# Fitting a nanobody to a LytTR-type domain

How does a binder hold a surface that offers an exposed strand edge, greasy patches and a highly charged tail? Backbone groups need hydrogen-bond partners, nonpolar side chains need cover, and charges need water or a counterpart. Our target is an HTH LytTR-type domain-containing protein from Aliidiomarina.

The target: MFDIHQELFAAKSAPGIVEVIRLSNVSHIKASGNYVDFELLNGHVFHRMTLTRLKEQLPAHFIQVHRSFIINLAHLQRLQSELGRYTECVLTGGKTVPIGKQYRKMLLDLLRIDQSDHVD

The starting nanobody: EVQLVESGGGLVQPGGSLRLSCAASGVTSSRGLMGWFRQAPGKGREFVATHVNKNGGGRTNYADSVKGRFTISRDNAGNSVYLQMNSLRAEDTAVYYCLFVPMPPDSGRPLYAYWGQGTQVTVSS

Folding the sequences together gives this model.
Amino acid sequence: MFDIHQELFAAKSAPGIVEVIRLSNVSHIKASGNYVDFELLNGHVFHRMTLTRLKEQLPAHFIQVHRSFIINLAHLQRLQSELGRYTECVLTGGKTVPIGKQYRKMLLDLLRIDQSDHVD
Amino acid sequence: EVQLVESGGGLVQPGGSLRLSCAASGVTSSRGLMGWFRQAPGKGREFVATHVNKNGGGRTNYADSVKGRFTISRDNAGNSVYLQMNSLRAEDTAVYYCLFVPMPPDSGRPLYAYWGQGTQVTVSS
């Protein structure tokens, strides 16, 4: 246990290199080959891990919305709709992240929001 | 227009308690997610707790740092959310922000995340 479990994350950004990041500054995370890419307010940091394994290590407010993307709920501004379907998350700074078709129902269930084109 | 009004912040000694309230107005539905985040000086916004109402009962989530000490609840109408904070510590000092992600009128509309202006909680001897 430690006082930093919800705030700091040690990222293995290259062989033999560890960078410490503050999770509250992360808007979203993208899968990139054998690495995930943490998008920060002032840059980005790579971490050698699959997105699936990473999700298990993150606080609950980090939500996978696409096979390649996890968002931080603290940075969510809106879900953008196209043709009656939610297709993108809009985050702090106007950054956008796609919502995967297979993730749409799960995301809306997590938020307990009905979707008119789908039966719960 | 959606408005969130937070209240209940203040100065309290370590070990003390506070109850935060957040009321949403201007919404067409009480459904959706409500919750609390906090921001200490020099840090980003930190997750505290969320509550999702209706459609199979309420569901809560807490940050590990507050489990067992903080309790989130929501009124029967679903337009207000509360945070009971017990056994407060100096590290709980922060501006506490209310979050509301309401159900839109239909899926042709964007789903917005609304944030309140915050209420200060200070835990100091």

Numbering runs sequentially along each chain, without an antibody scheme. All structures and binding changes here are computed, and none has been checked by measurement.

At the start, the nanobody's CDR3 pairs backbone to backbone with target Q77 and L79, while its framework rests against target H61, L73 and A74. Every swap is in the binder, and each variant is compared with the incumbent, the best design so far.

## The CDR3 contact and CDR1

Problem: Binder L111, in CDR3, forms a backbone hydrogen bond with target L79 and packs against target L79 and Y86. Is it correct to say that L111R outperforms the incumbent in predicted binding?

Solution: No, it underperforms by a wide margin, and the complex cannot be modelled with confidence. Arginine probably brings too much length and charge to a nonpolar spot.

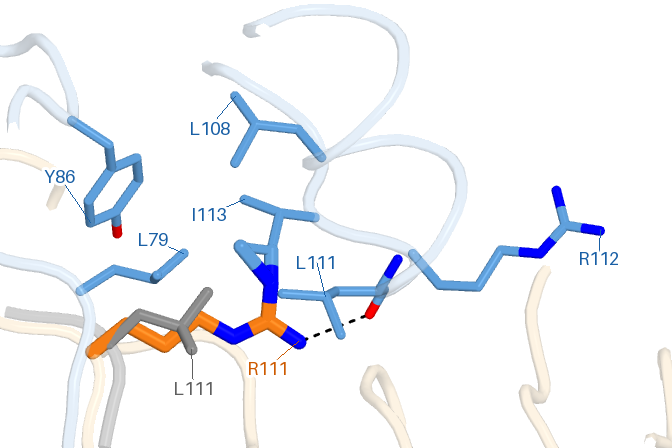
L111R near target L79, Y86 and L108, with the old side chain gray, the new one orange and target residues blue. These views use one predicted model apiece and draw its polar contacts as dashes; only those that persist from model to model count as bonds in the text.

Problem: Binder R31, in CDR1, grazes target D114. Binder S107, in CDR3, hydrogen-bonds with target S81 and G84 and lies against Y86. Does R31E/S107N tend to improve or spoil predicted binding?

Solution: It tends to spoil it, leaving no dependable pose. A glutamate near the target's acidic tail may be repelled, but we cannot separate the two swaps.

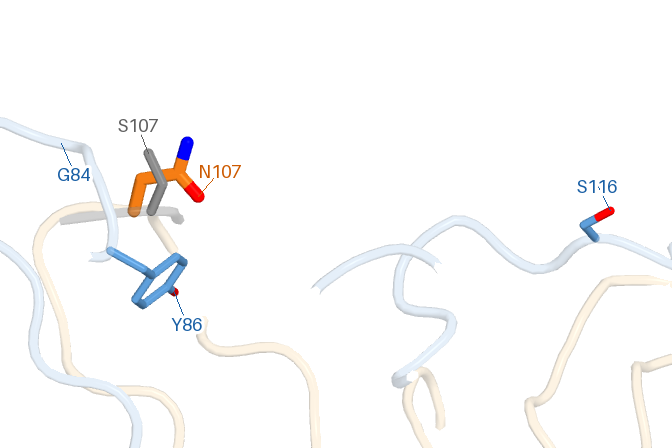
S107N beside target G84, Y86 and S116.

## CDR2 and the target's C-terminal end

Problem: Binder R59, in CDR2, only brushes target L110. Does the model suggest that R59Y favours binding or disfavours it?

Solution: It disfavours it. The tyrosine finds no lasting partner, although binder E46, N53 and P104 gain contacts with target E7, R112 and I113, respectively. Perhaps arginine's flexible, positive side chain better suits the end of the target's helix.

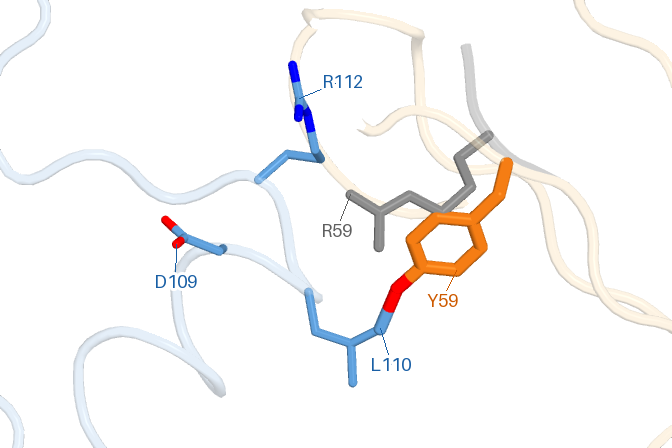
R59Y with target D109, L110 and R112.

Problem: Also in CDR2, binder V52 lightly touches target L110 and R112, while binder K54 has no steady contact. If we make V52L/K54D, do we lose predicted affinity?

Solution: Yes, it falls sharply, and the binder's placement becomes uncertain. Extra bulk or the reversed charge could be responsible; such faint starting contacts do not settle it.

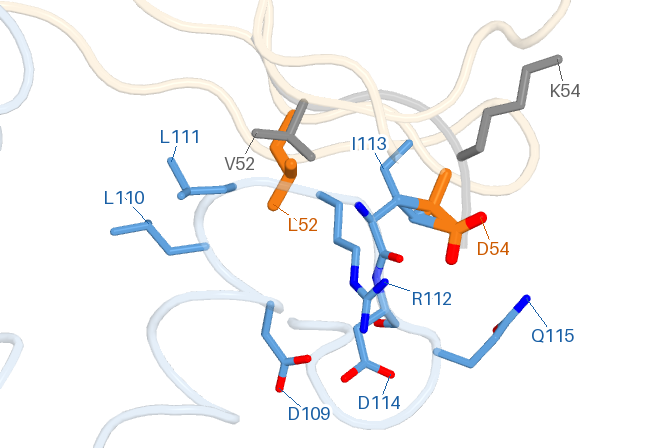
V52L/K54D alongside the target stretch from D109 to Q115.

## CDR3 along the target's strands

Problem: Binder G108 skims target S81 and G84. Binder A113 packs against target L76 and Q77 and pairs with the Q77 backbone. Is G108N/A113N expected to outperform the incumbent?

Solution: No, it falls far behind, with no trustworthy pose. Asparagine may be too large for binder position 113, where the backbones run close together, though the swap at 108 could also contribute.

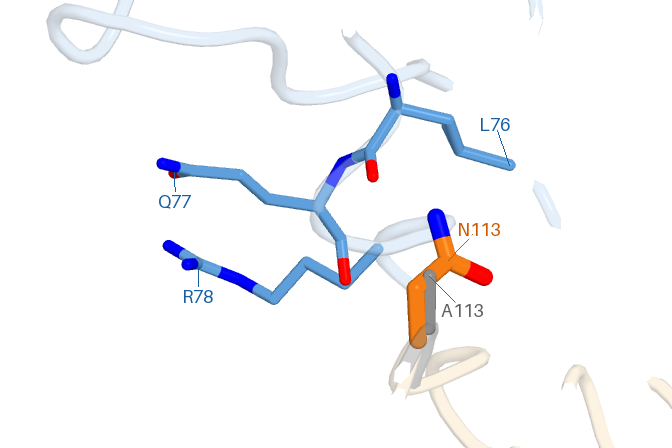
A113N near target L76, Q77 and R78, with the variant laid onto the earlier design's pose.

Problem: Binder P110 makes glancing contact with target L79, Q80, S81 and Y86. Would P110Y improve or spoil binding in the model?

Solution: It spoils it badly, and no convincing complex emerges. Proline restricts the backbone, so it may hold the neighbouring binder L111 in position. A large ring might also crowd the target's strand.

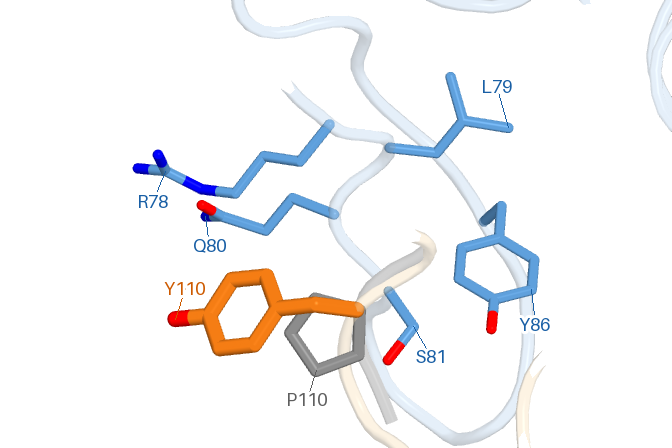
P110Y with target R78 through S81 and Y86.

Problem: Binder R109 hydrogen-bonds to target Y86 through its backbone. Is R109Q predicted to favour binding or disfavour it?

Solution: It disfavours it. Glutamine keeps the same bond, so the contacts do not explain the loss. Arginine may contribute through its charge or by supporting the loop.

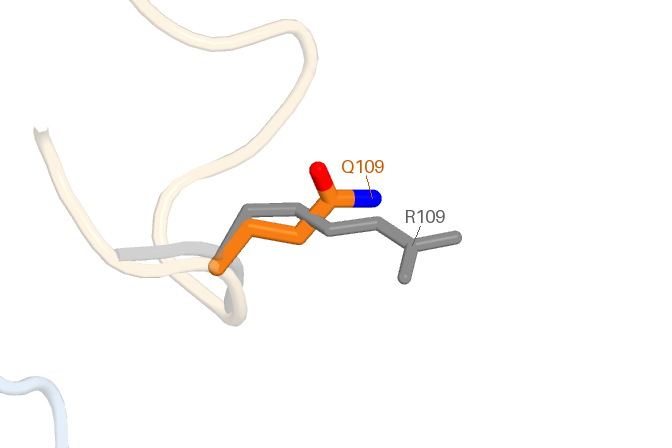
R109Q, with no target residue close enough to be drawn.

Problem: Binder D106 just reaches target Y86, and binder L111 sits against target L79 and Y86 while bonding to the L79 backbone. Does D106S/L111V cost us predicted affinity?

Solution: Yes, affinity falls and the pose is unreliable. Valine is nonpolar but shorter, and may not fill leucine's space. Losing the aspartate could matter too.

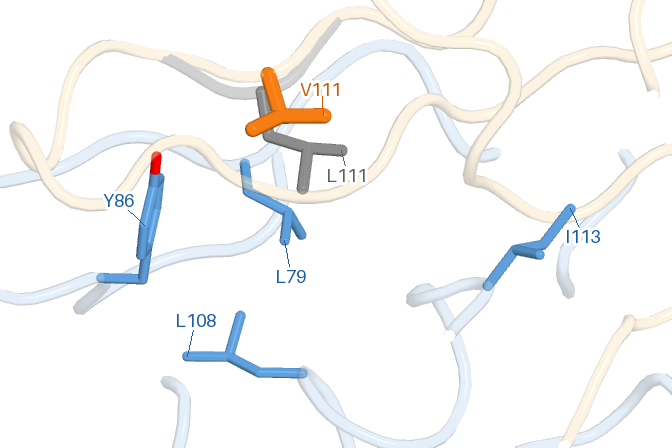
L111V among target L79, Y86, L108 and I113.

Problem: Binder R109 has its backbone bond to target Y86, and binder Y112 leans on target R78. Is it correct to expect R109L/Y112L to outperform the incumbent?

Solution: No, it is predicted to underperform, and its position on the target is left in doubt. Since R109Q also loses ground, removing the arginine could be enough, but the swap at 112 is not isolated.

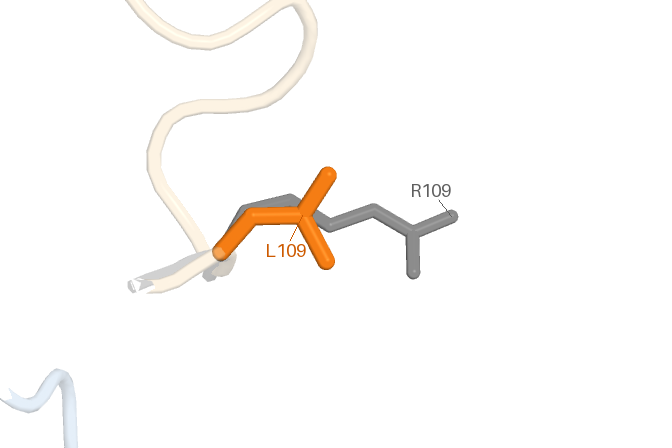
R109L, with no target residue near enough to appear.

Problem: Binder S107 bonds to target S81 through its own backbone, bonds to the backbone of target G84 and rests on Y86. Binder G108 barely meets target S81 and G84. Does S107L/G108Q tend to improve or spoil predicted binding?

Solution: It tends to improve it, and this variant becomes the incumbent. Binder L107 keeps the S81 bond and packs against target G84 and Y86, while binder Q108 now supplies the bond to the G84 backbone. The pair seems to divide the work, one adding nonpolar cover and the other satisfying a polar group.

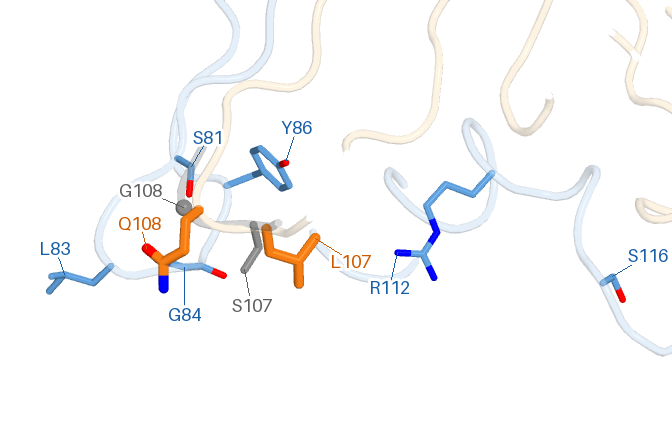
S107L/G108Q around target S81, L83, G84 and Y86.

## CDR2 and CDR3 side chains

Problem: Binder G56, in CDR2, has no persistent contact with the target. In the model, does G56S favour binding or disfavour it?

Solution: Neither, it seems, so the incumbent stays. Serine does not engage the target either. Elsewhere, binder R31 gains a salt bridge with target D114 and binder M103 packs against that same residue, without a clear net benefit.

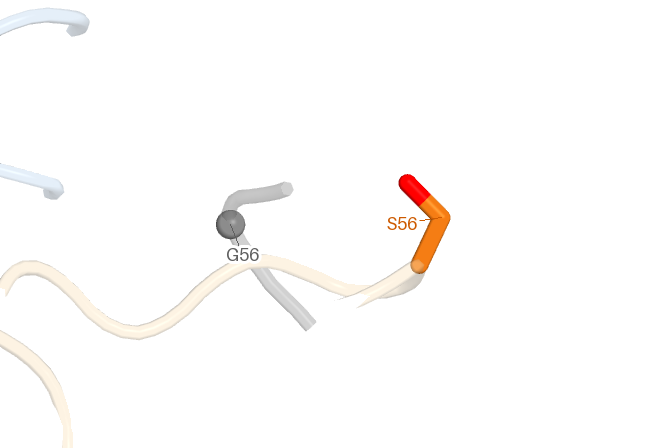
G56S, with the old binder laid onto the new pose and no target residue close enough to be drawn.

Problem: Binder N53, in CDR2, has no steady partner, and binder Y112 lies against target R78. If we make N53Q/Y112N, do we lose predicted affinity?

Solution: No, it is roughly kept, though the swaps are not carried forward. Binder Q53 grazes target R112, binder N112 grazes target Q77 and R78, and binder W115 gains a bond to the backbone of target L76. The tyrosine ring appears dispensable here, unless the other changes compensate.

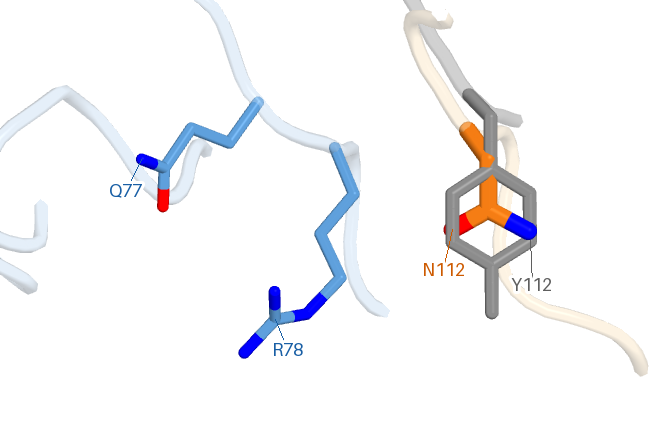
Y112N beside target Q77 and R78.

Problem: Binder L111 still pairs with the backbone of target L79 and packs against target L79 and Y86. Is L111H predicted to outperform the incumbent?

Solution: No, it does much worse, with no credible pose. Histidine's flat, polar ring is probably a poor match for these largely nonpolar neighbours.

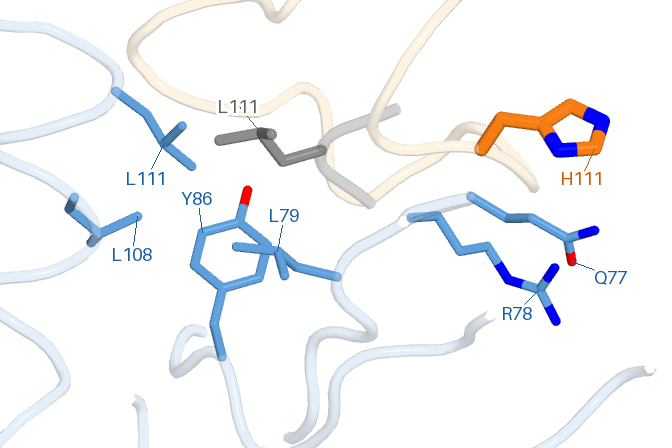
L111H near target L79, Y86 and L108, with the variant laid onto the earlier design's pose.

Problem: Take the same binder leucine, with the same contacts to target L79 and Y86. Would L111F improve or spoil predicted binding?

Solution: It spoils it severely. Phenylalanine keeps the backbone bond and both packing partners, and even reaches target L108. Binder V52 also gains contact with target L110, but binder L107 no longer packs against target G84. The larger ring may displace the loop, which suggests that shape matters as well as greasiness.

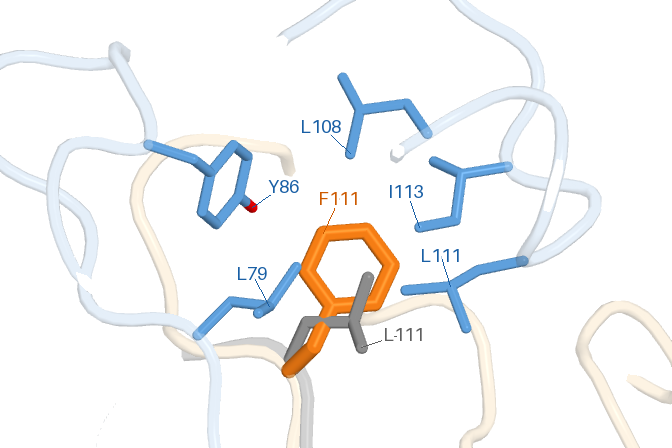
L111F among target L79, Y86, L108, L111 and I113.

Problem: Binder G56 has no regular contact, and binder D106 only skims target Y86. Is G56T/D106G expected to favour binding or disfavour it?

Solution: It strongly disfavours it. Binder T56 still has no partner and binder G106 still skims target Y86, so contacts offer no explanation. Both swaps alter backbone freedom and might unsettle their loops.

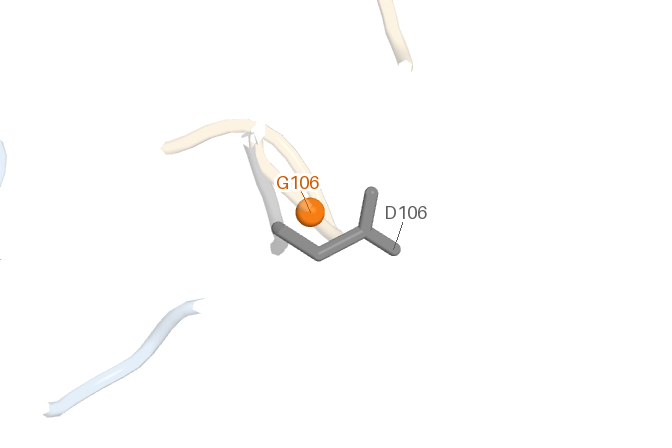
D106G, with no target residue within drawing range.

## The middle and flanks of CDR3

Problem: Binder Q108 bonds to the backbone of target G84. Binder A113 packs against target L76 and Q77 and pairs with the Q77 backbone. If we make Q108D/A113S, does predicted affinity fall?

Solution: No, it rises, and we have a new incumbent. Binder D108 retains the G84 bond. Binder S113 keeps its pairing and packing with target Q77, and hydrogen-bonds to the backbone of target L76. A small hydroxyl may fit where asparagine seemed too large, although either swap could account for the gain.

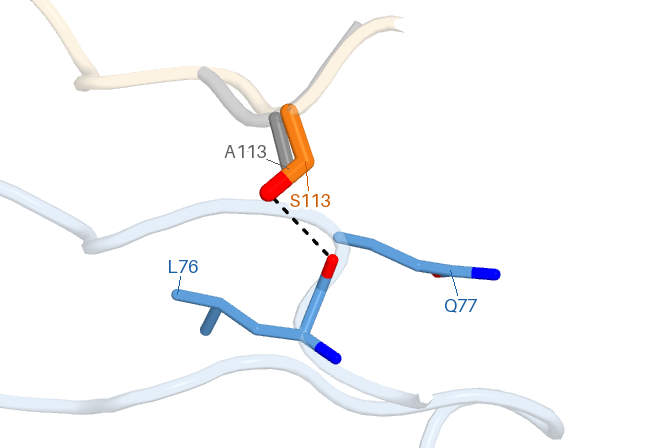
A113S against target L76 and Q77.

Problem: Binder V101, early in CDR3, makes no steady contact with the target. Is it correct to say that V101L outperforms the incumbent in the model?

Solution: Correct, and it takes over as incumbent. Leucine packs against target L73 and L111, its extra length apparently reaching a greasy patch that valine misses. Binder R31 also gains contact with target D117, and binder N53 a backbone bond to target R112.

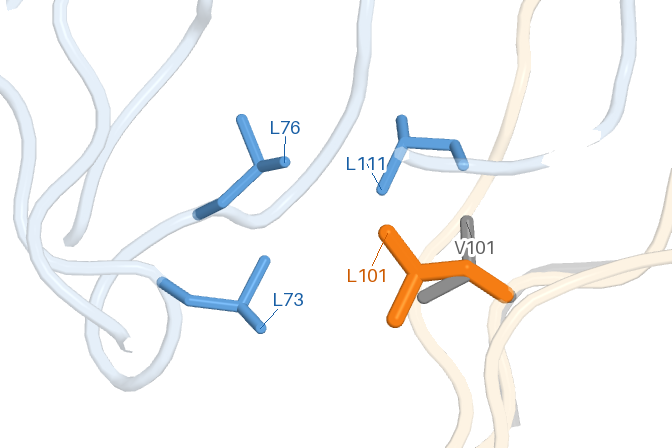
V101L with target L73, L76 and L111.

## What this target wants

The best design carries V101L/S107L/G108D/A113S. It is predicted to bind far better than the start, and its interface is modelled with confidence.

Its sequence: EVQLVESGGGLVQPGGSLRLSCAASGVTSSRGLMGWFRQAPGKGREFVATHVNKNGGGRTNYADSVKGRFTISRDNAGNSVYLQMNSLRAEDTAVYYCLFLPMPPDLDRPLYSYWGQGTQVTVSS

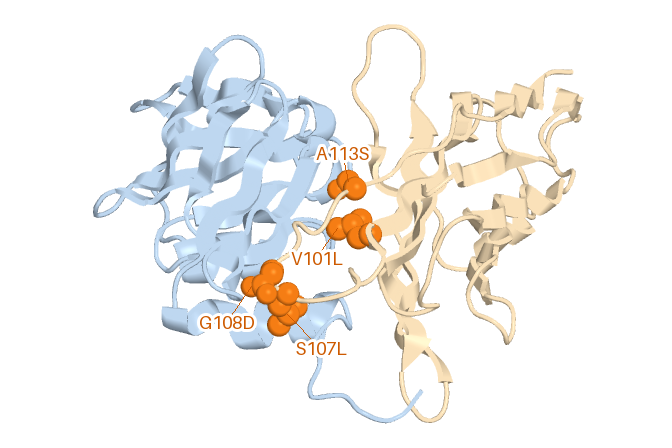
The whole final complex, with the target pale blue, the binder pale orange and side chains that differ from the start as orange spheres.

The predictions favour a CDR3 that pairs with the backbone of target Q77 and L79 through binder positions 113 and 111. Position 111 prefers leucine against target L79 and Y86, with proline before it and arginine at 109. Position 113 appears to need a small side chain, such as a serine that can bond to target L76.

Around that core, they favour leucine at binder 101 for target L73 and L111, and leucine at binder 107 together with a hydrogen-bonding side chain at 108 for the target's G84 turn. Binder L33, F37, F47, L99 and W115 cover the surface around target H61, L73 and A74, though none is varied here. At the target's C-terminal end, binder R59 bonds to the L110 backbone and binder R31 forms a salt bridge with D117.

The modelling argues against charge or rings at binder 111, tyrosine at 110 or 59, and replacing R109. Less certainly, because the swaps come in pairs, it warns against valine at 111, asparagine at 113, removing D106 and placing acids at 31 or 54.